The chemical problem at this site was how to cover exposed hydrophobic side chains without stranding the charged groups and loop backbone that lay among them. The target was a bacterial PD(D/E)XK endonuclease domain-containing protein, and the binder was a nanobody. All structures and outcomes here were computed predictions of the interface, not measurements.

Target: MGVHFTKDKGDLGVAKVHADLAGKGFTVLFPVTEHAPFDLVAYARGEFHRLQVKYRSARAGAVKVHFRSTWADRHGTHTTPMDKDVVDFVSVYCPETDRCYYVRPGAHGTSVTLRIAPSRNGQQAGVLFADSFRDLPSQPMGDG

Starting nanobody: EVQLVESGGGLVQAGGSLRLSCVASGIISRYSIMAWYRQPPGNERDWVATIIEEYQLYADSVKGRFTVSRDNAKNTLYLQMNSLEPEDTATYYCWDRSRKIWGQGTLVTVSS

A model of the two together, with the target as the first chain:
């Protein structure tokens, strides 16, 4: 058997995020063109969010998310910094929690670490807990 | 500096048509979220239509009468407005969501 689990994990991540958003009342739209910089668009209450989906296993009680776009073609795998002008959130499926998390690209530098277990040393300053990122927020369009 | 400039507004009789244009000084991608809003006199700005990739979405009050489209080669967003009603009287604004930039607006007046 060939190694299909990388594609399977990516497909599972998209399916889990789709189910999570649908259960929260979002309409989900999928890109119809090749090479879209996002995997889906979530719509609710007048708000549109372009989402790139990641599948990320937990390590040492945390999930780490890098804000980069990755694609493959006949020339191999390519990586660039994520374009915040065409991606609104990174959505992360974590298999260990079976939950989806939603993070704005660049709000936390080039990557972010989300804790799924309490800090071992009791420190809470500067700690981002995954459970605080469970929802795709509603934001008024064009508040200015 | 990226700017959006609307044009095509004017005075039209009820039942008439107008085509609004919004020219961007920067690149408009098919993956950008671009929208039209309108502000009736003395009222708040209301959503009219949005285009993202190959999808167009409309407010219920304009469905079937208005069409949003874009020409990425010309960096231009369009709003075709048919079967205009006096309630469509407003200043129409182009909105680039990613850059959070509004145009200055174009006035549409629909007379009865």
């Amino acid at each position: 058997m060939g190694v299909h689990f990388t594609k399977d994990k990516g497909d599972l991540g998209v399916a889990k995020v789709h189910a999570d958003l649908a259960g929260k009342g979002f309409t989900v739209l999928f890109p119809v063109t090749e090479h879209a910089p996002f995997d889906l668009v979530a719509y609710a209450r007048g708000e549109f969010h372009r989402l790139q989906v990641k599948y990320r296993s937990a390590r040492a009680g945390a999930v780490k998310v890098h804000f980069r776009s990755t694609w493959a073609d006949r020339h191999g795998t390519h990586t660039t910094p994520m374009d915040k002008d065409v991606v609104d959130f990174v959505s992360v499926y974590c298999p260990e929690t079976d939950r989806c998390y939603y993070v704005r690209p660049g709000a936390h530098g080039t990557s972010v670490t989300l804790r799924i277990a309490p800090s071992r040393n009791g420190q809470q300053a500067g700690v981002l807990f995954a459970d605080s990122f469970r929802d795709l927020p509603s934001q008024p369009m064009g508040d200015g | 500096e990226v700017q959006l400039v609307e044009s095509g507004g004017g005075l039209v009789q009820a039942g008439g048509s107008l085509r609004l244009s919004c020219v961007a000084s920067g690149i408009i991608s098919r993956y950008s979220i671009m929208a039209w809003y309108r502000q009736p006199p003395g009222n708040e700005r209301d959503w009219v239509a949005t285009i993202i990739e190959e999808y167009q979405l409309y407010a219920d009050s304009v469905k079937g009468r208005f069409t949003v489209s874009r020409d990425n080669a010309k960096n231009t967003l369009y709003l075709q407005m048919n079967s205009l009603e006096p309630e469509d009287t407003a200043t129409y604004y182009c909105w680039d969501r990613s850059r959070k930039i509004w145009g200055q607006g174009t006035l549409v007046t629909v007379s009865s």

Numbering runs sequentially along each chain, without an antibody scheme. Every substitution was in the binder, and the starting design was the first running best.

## Variant 1: T50N

Binder Thr50, in CDR2, packed against target Phe48. Compared with the running best, T50N produced looser predicted binding. The variant could not be placed reliably on the target, so its contacts were unknown. Asparagine lacks threonine's methyl group and is more polar, which probably made it a poorer neighbour for an aromatic ring.

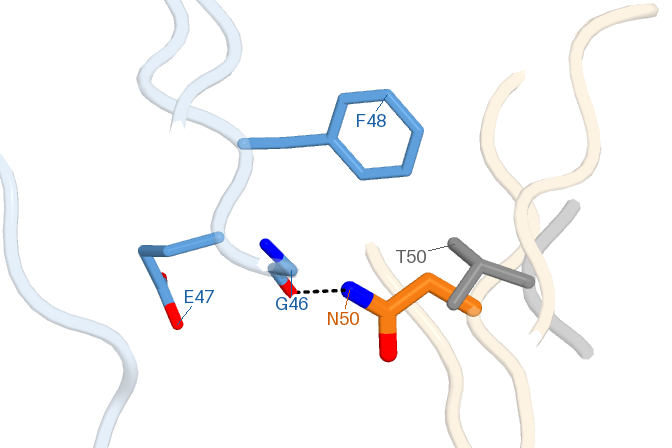
T50N near target Gly46, Glu47 and Phe48, with the old side chain gray, the new one orange and target residues blue. Dashes in these pictures mark polar contacts in a single prediction; the text follows the consensus of the predictions, so the two can differ.

## Variant 2: Y31S

Binder Tyr31, in CDR1, lay against target Ala36, Pro37 and Phe38. It also hydrogen-bonded to target Thr33 and the Glu34 backbone, and made a backbone hydrogen bond with target Arg50. With Y31S, predicted recognition of the target deteriorated. No trustworthy pose emerged, but serine was presumably too short to fill the ring's space or reach the same polar partners.

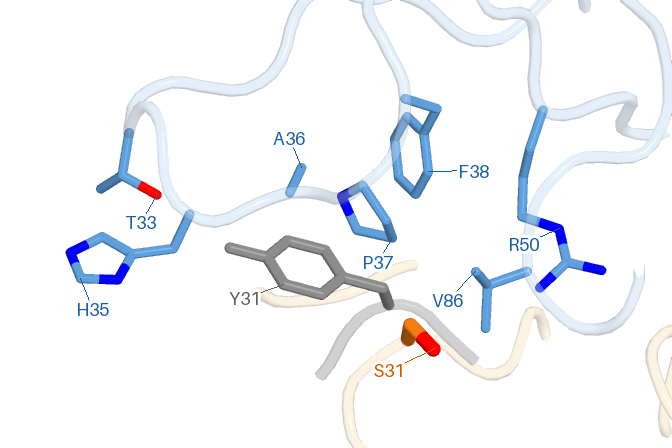
Y31S with target Thr33, Ala36, Pro37, Phe38 and Arg50.

## Variant 3: Y55I

Binder Tyr55, in CDR2, covered target Leu29 and Phe30 and hydrogen-bonded to the Phe30 backbone. After Y55I, the binder was predicted to hold the target more loosely than the running best did. Its placement was uncertain. Isoleucine has neither a flat ring nor a hydroxyl, so hydrophobicity alone apparently was not enough.

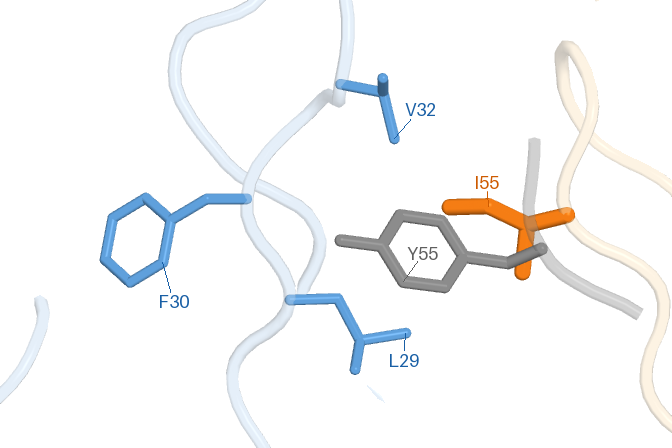
Y55I beside target Leu29, Phe30 and Val32.

## Variant 4: E53S

Binder Glu53, in CDR2, rested on target Pro31, Val32 and Thr33, hydrogen-bonding to Thr33 and to the backbone of Val32 and Thr33. Relative to the running best, E53S made the modelled interaction weaker. There was no dependable pose to inspect, though serine may simply have covered too little of this loop.

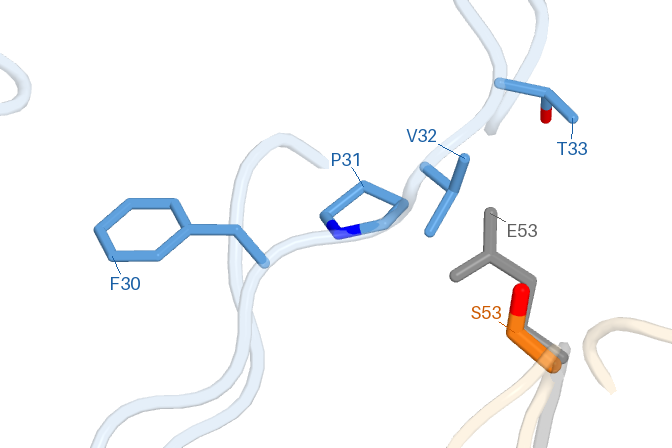
E53S along target Phe30, Pro31, Val32 and Thr33.

## Variant 5: Y31F

Y31F removed only the hydroxyl from binder Tyr31, which hydrogen-bonded to target Thr33 and the Glu34 backbone while its ring packed against the loop. Predicted affinity went down. The complex could not be modelled with confidence, but since the ring remained, the hydroxyl itself seemed to matter.

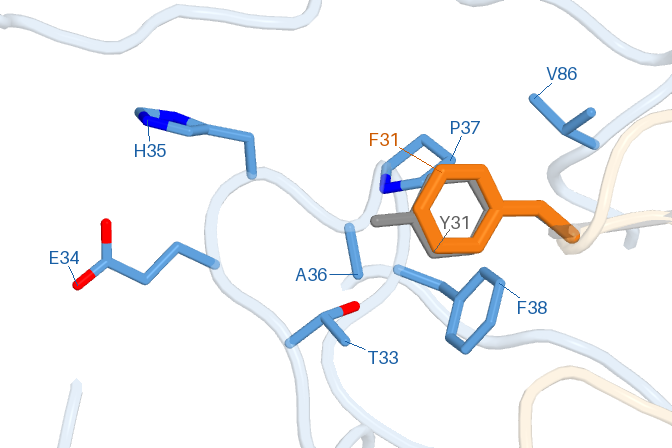
Y31F with target Thr33, Glu34, Ala36, Pro37 and Phe38.

## Variant 6: Y55G

Y55G removed the whole side chain of binder Tyr55, which lay over target Leu29 and Phe30. The predicted interaction was undermined, and the binding geometry was left unresolved. Glycine offers almost no packing surface and makes a loop more flexible. Taken with the isoleucine result, this suggested a need for tyrosine's ring, its hydroxyl or both.

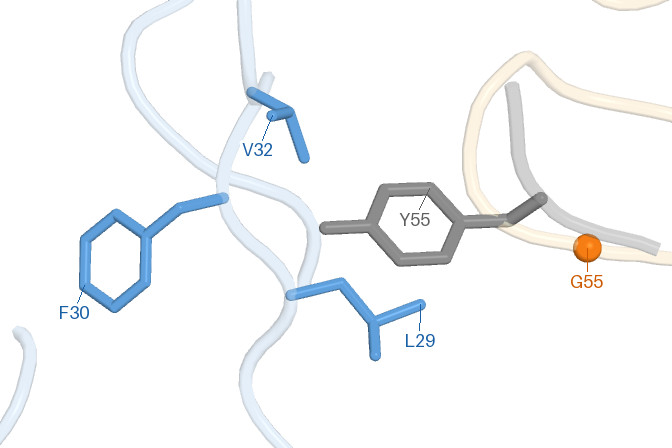
Y55G beside target Leu29, Phe30 and Val32.

## Variant 7: L57A

Binder Leu57, in CDR2, touched target Phe48. Compared with the running best, L57A produced tighter predicted binding and was carried forward.

Ala57 touched both Tyr43 and Phe48 of the target. Elsewhere, binder Trp47 in the framework met target Gly46, binder Ile52 shifted from target Phe38 to Phe48, and binder Tyr31 gained a hydrogen bond to the target's Ala36 backbone. The smaller side chain probably let the two surfaces settle together more snugly.

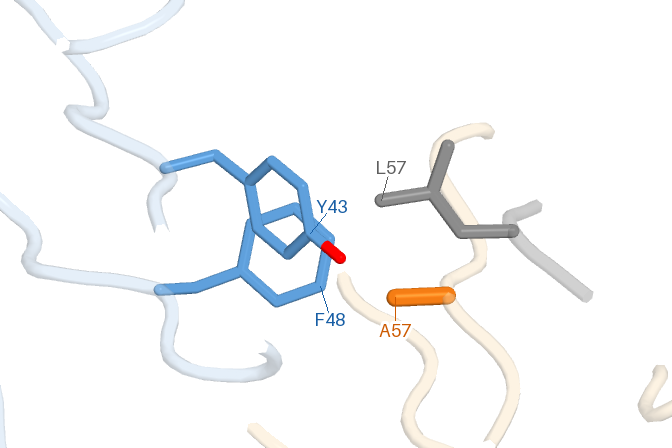
L57A beside target Tyr43 and Phe48.

## Variant 8: S98D

Binder Ser98, in CDR3, hydrogen-bonded to target Arg50 and touched target Asp85, also bonding to its backbone. With S98D, predicted recognition improved, and this variant became the running best.

Asp98 formed a salt bridge with target Arg50. It lost the Asp85 contacts and sat near the like charge of target Asp88, but pairing with the arginine apparently outweighed both costs.

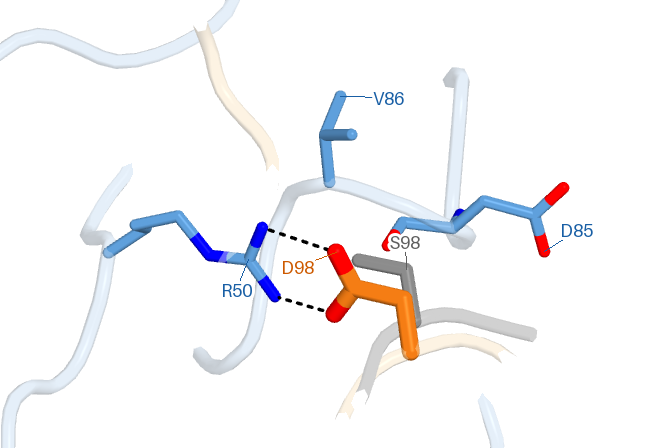
S98D with target Arg50, Asp85 and Val86.

## Variant 9: D98N

D98N replaced binder Asp98, the salt-bridge partner of target Arg50, with a neutral residue of similar shape. The binder was then predicted to hold on more loosely than the running best did. Asn98 made only a hydrogen bond to that arginine. Both serine and asparagine could do this much, so aspartate's advantage most likely came from its charge.

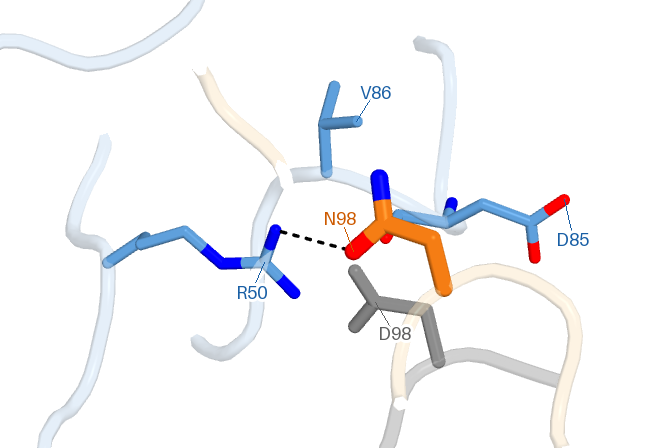
D98N with target Arg50, Asp85 and Val86.

## Variant 10: E54Q

Binder Glu54, in CDR2, leaned on target Val32. Relative to the running best, E54Q made the predicted interaction neither stronger nor weaker, and it was not kept. Gln54 made the same contact. With no salt bridge at stake, the charge seemed to contribute little.

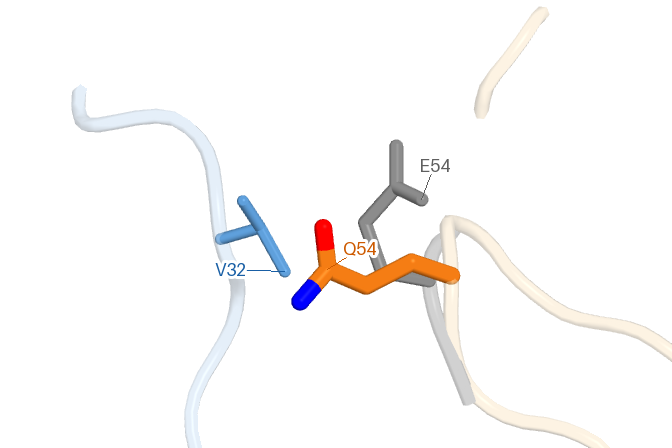
E54Q next to target Val32.

## Variant 11: R97W

Binder Arg97, in CDR3, formed salt bridges with target Glu47 and Asp88 and hydrogen-bonded to the target's Phe48 backbone, despite lying near target Arg50. With R97W, predicted affinity fell sharply. No credible pose was obtained. Tryptophan cannot pair with either acid as arginine does, and its rigid bulk may also have fitted poorly.

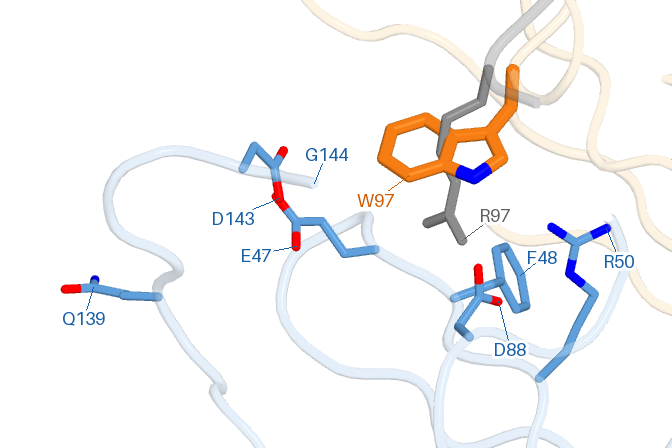
R97W with target Glu47, Phe48, Arg50 and Asp88.

## Variant 12: Y31N

In the running best, binder Tyr31 hydrogen-bonded to target Thr33 and the Ala36 backbone while packing against Ala36, Pro37 and Phe38. Once Y31N was made, the predicted interaction was severely undermined.

Asn31 still touched target Pro37 and Phe38 and kept the backbone hydrogen bond with target Arg50, but lost Thr33 and Ala36. Binder Tyr55 also lost a contact with target Val32. Together, the serine, phenylalanine and asparagine results implied that this position needed both a ring and a polar tip.

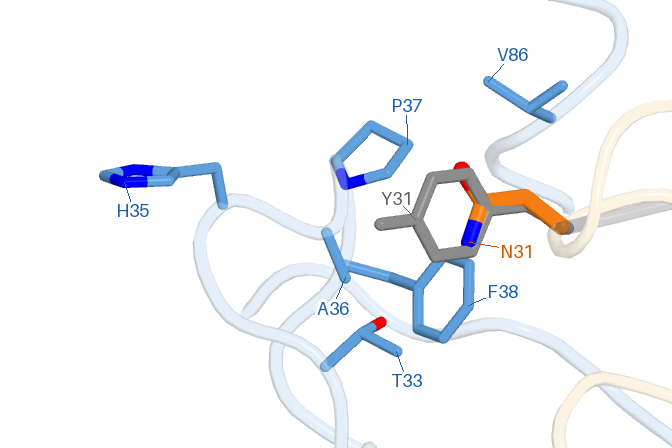
Y31N with target Thr33, Ala36, Pro37 and Phe38.

## Variant 13: A57F

Binder Ala57 sat against target Tyr43 and Phe48. Compared with the running best, A57F produced looser predicted binding.

Phe57 kept target Phe48 but traded Tyr43 for Leu29. Binder Trp47 lost target Gly46, and binder Ile52 moved from target Phe48 to Val41. This partly reversed the gains seen with alanine, suggesting that bulky residues here, whether leucine or phenylalanine, propped the surfaces apart.

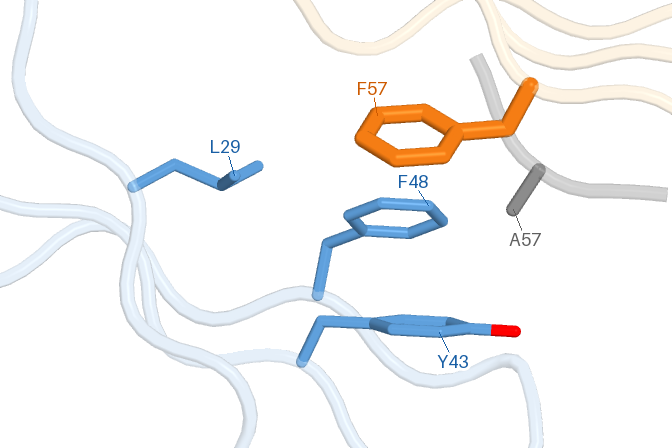
A57F among target Leu29, Tyr43 and Phe48.

## Variant 14: I52L

Binder Ile52, in CDR2, packed against target Phe48 and Arg50. With I52L, predicted recognition improved, and the substitution was carried forward. Leu52 kept both contacts and added target Val41. The two side chains are the same size, so the gain probably came from shape, with leucine branching farther from the backbone.

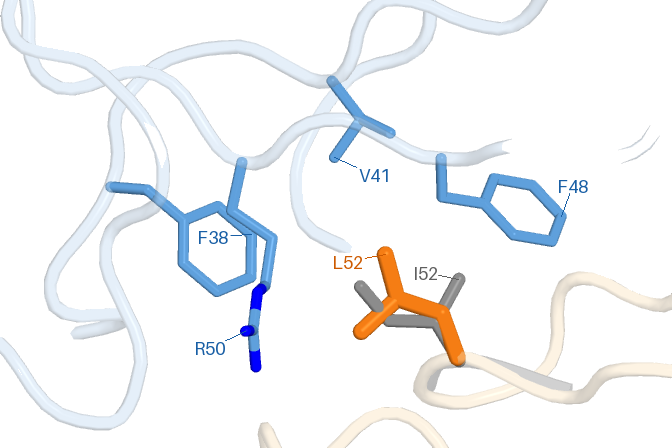
I52L among target Phe38, Val41, Phe48 and Arg50.

## Variant 15: E54Q

E54Q was tried again, now alongside Leu52, with binder Glu54 still touching target Val32. The binder was predicted to hold on about as tightly as the running best, so glutamate stayed. Gln54 retained the contact, again suggesting indifference to the charge here.

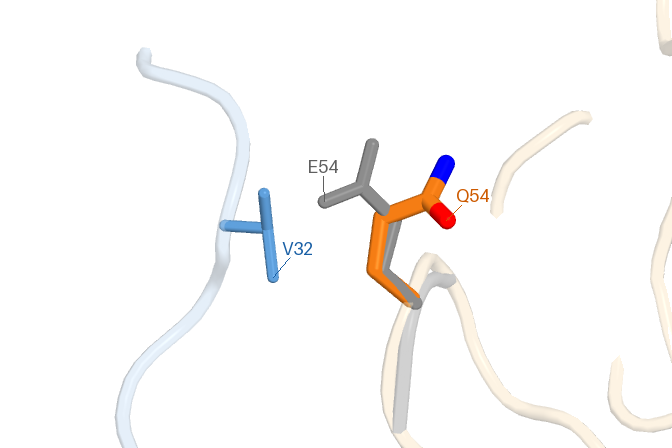
E54Q next to target Val32.

## Variant 16: E53L

By this point, binder Glu53 packed on target Pro31 and Val32 and hydrogen-bonded to the Val32 backbone. Relative to the running best, E53L left the predicted interaction about equally strong, and it was not kept.

Leu53 touched target Pro31 and Phe38 and gave up the hydrogen bond. Binder Tyr31 lost its bond to target Thr33, and binder Glu54 and Tyr55 lost target Val32. New hydrophobic packing may have offset these losses, something serine would have been too small to do.

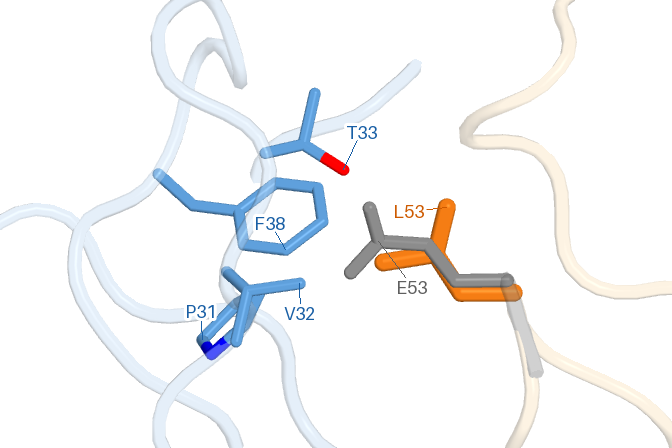
E53L with target Pro31, Val32, Thr33 and Phe38.

## What the predictions favored

The best design overall carried I52L/L57A/S98D. It was predicted to bind far better than the starting nanobody, with a confidently modelled interface.

Final nanobody: EVQLVESGGGLVQAGGSLRLSCVASGIISRYSIMAWYRQPPGNERDWVATILEEYQAYADSVKGRFTVSRDNAKNTLYLQMNSLEPEDTATYYCWDRDRKIWGQGTLVTVSS

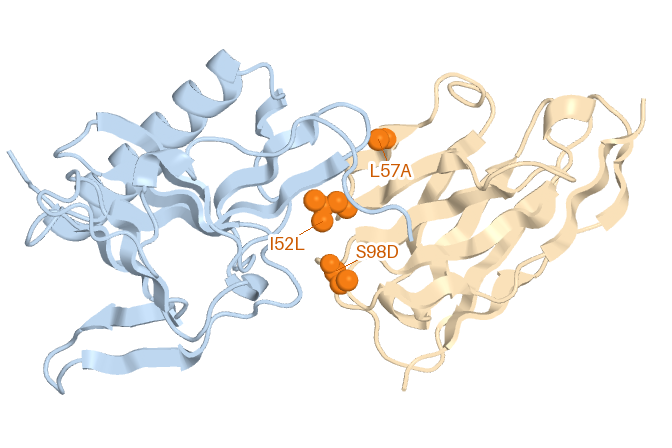
The whole final complex, with the target pale blue, the binder pale orange and side chains that differ from the start as orange spheres.

The predictions favored two binder tyrosines that combined packing with hydrogen bonding: Tyr31 against the target loop from Thr33 to Phe38, and Tyr55 over target Leu29 and Phe30. Around target Phe48, they favored a close fit from binder Thr50, a leucine at 52 that also reached target Val41, and a small residue at 57. At the charged patch, they favored complementary charges, with binder Arg97 facing target Glu47 and Asp88 and binder Asp98 facing target Arg50.

Binder position 54 accepted glutamate or glutamine, and position 53 accepted glutamate or leucine. The changes to avoid, by these predictions, were replacing either tyrosine, putting asparagine at 50, shrinking 53 to serine, adding bulk at 57, and giving up the charge at 97 or 98.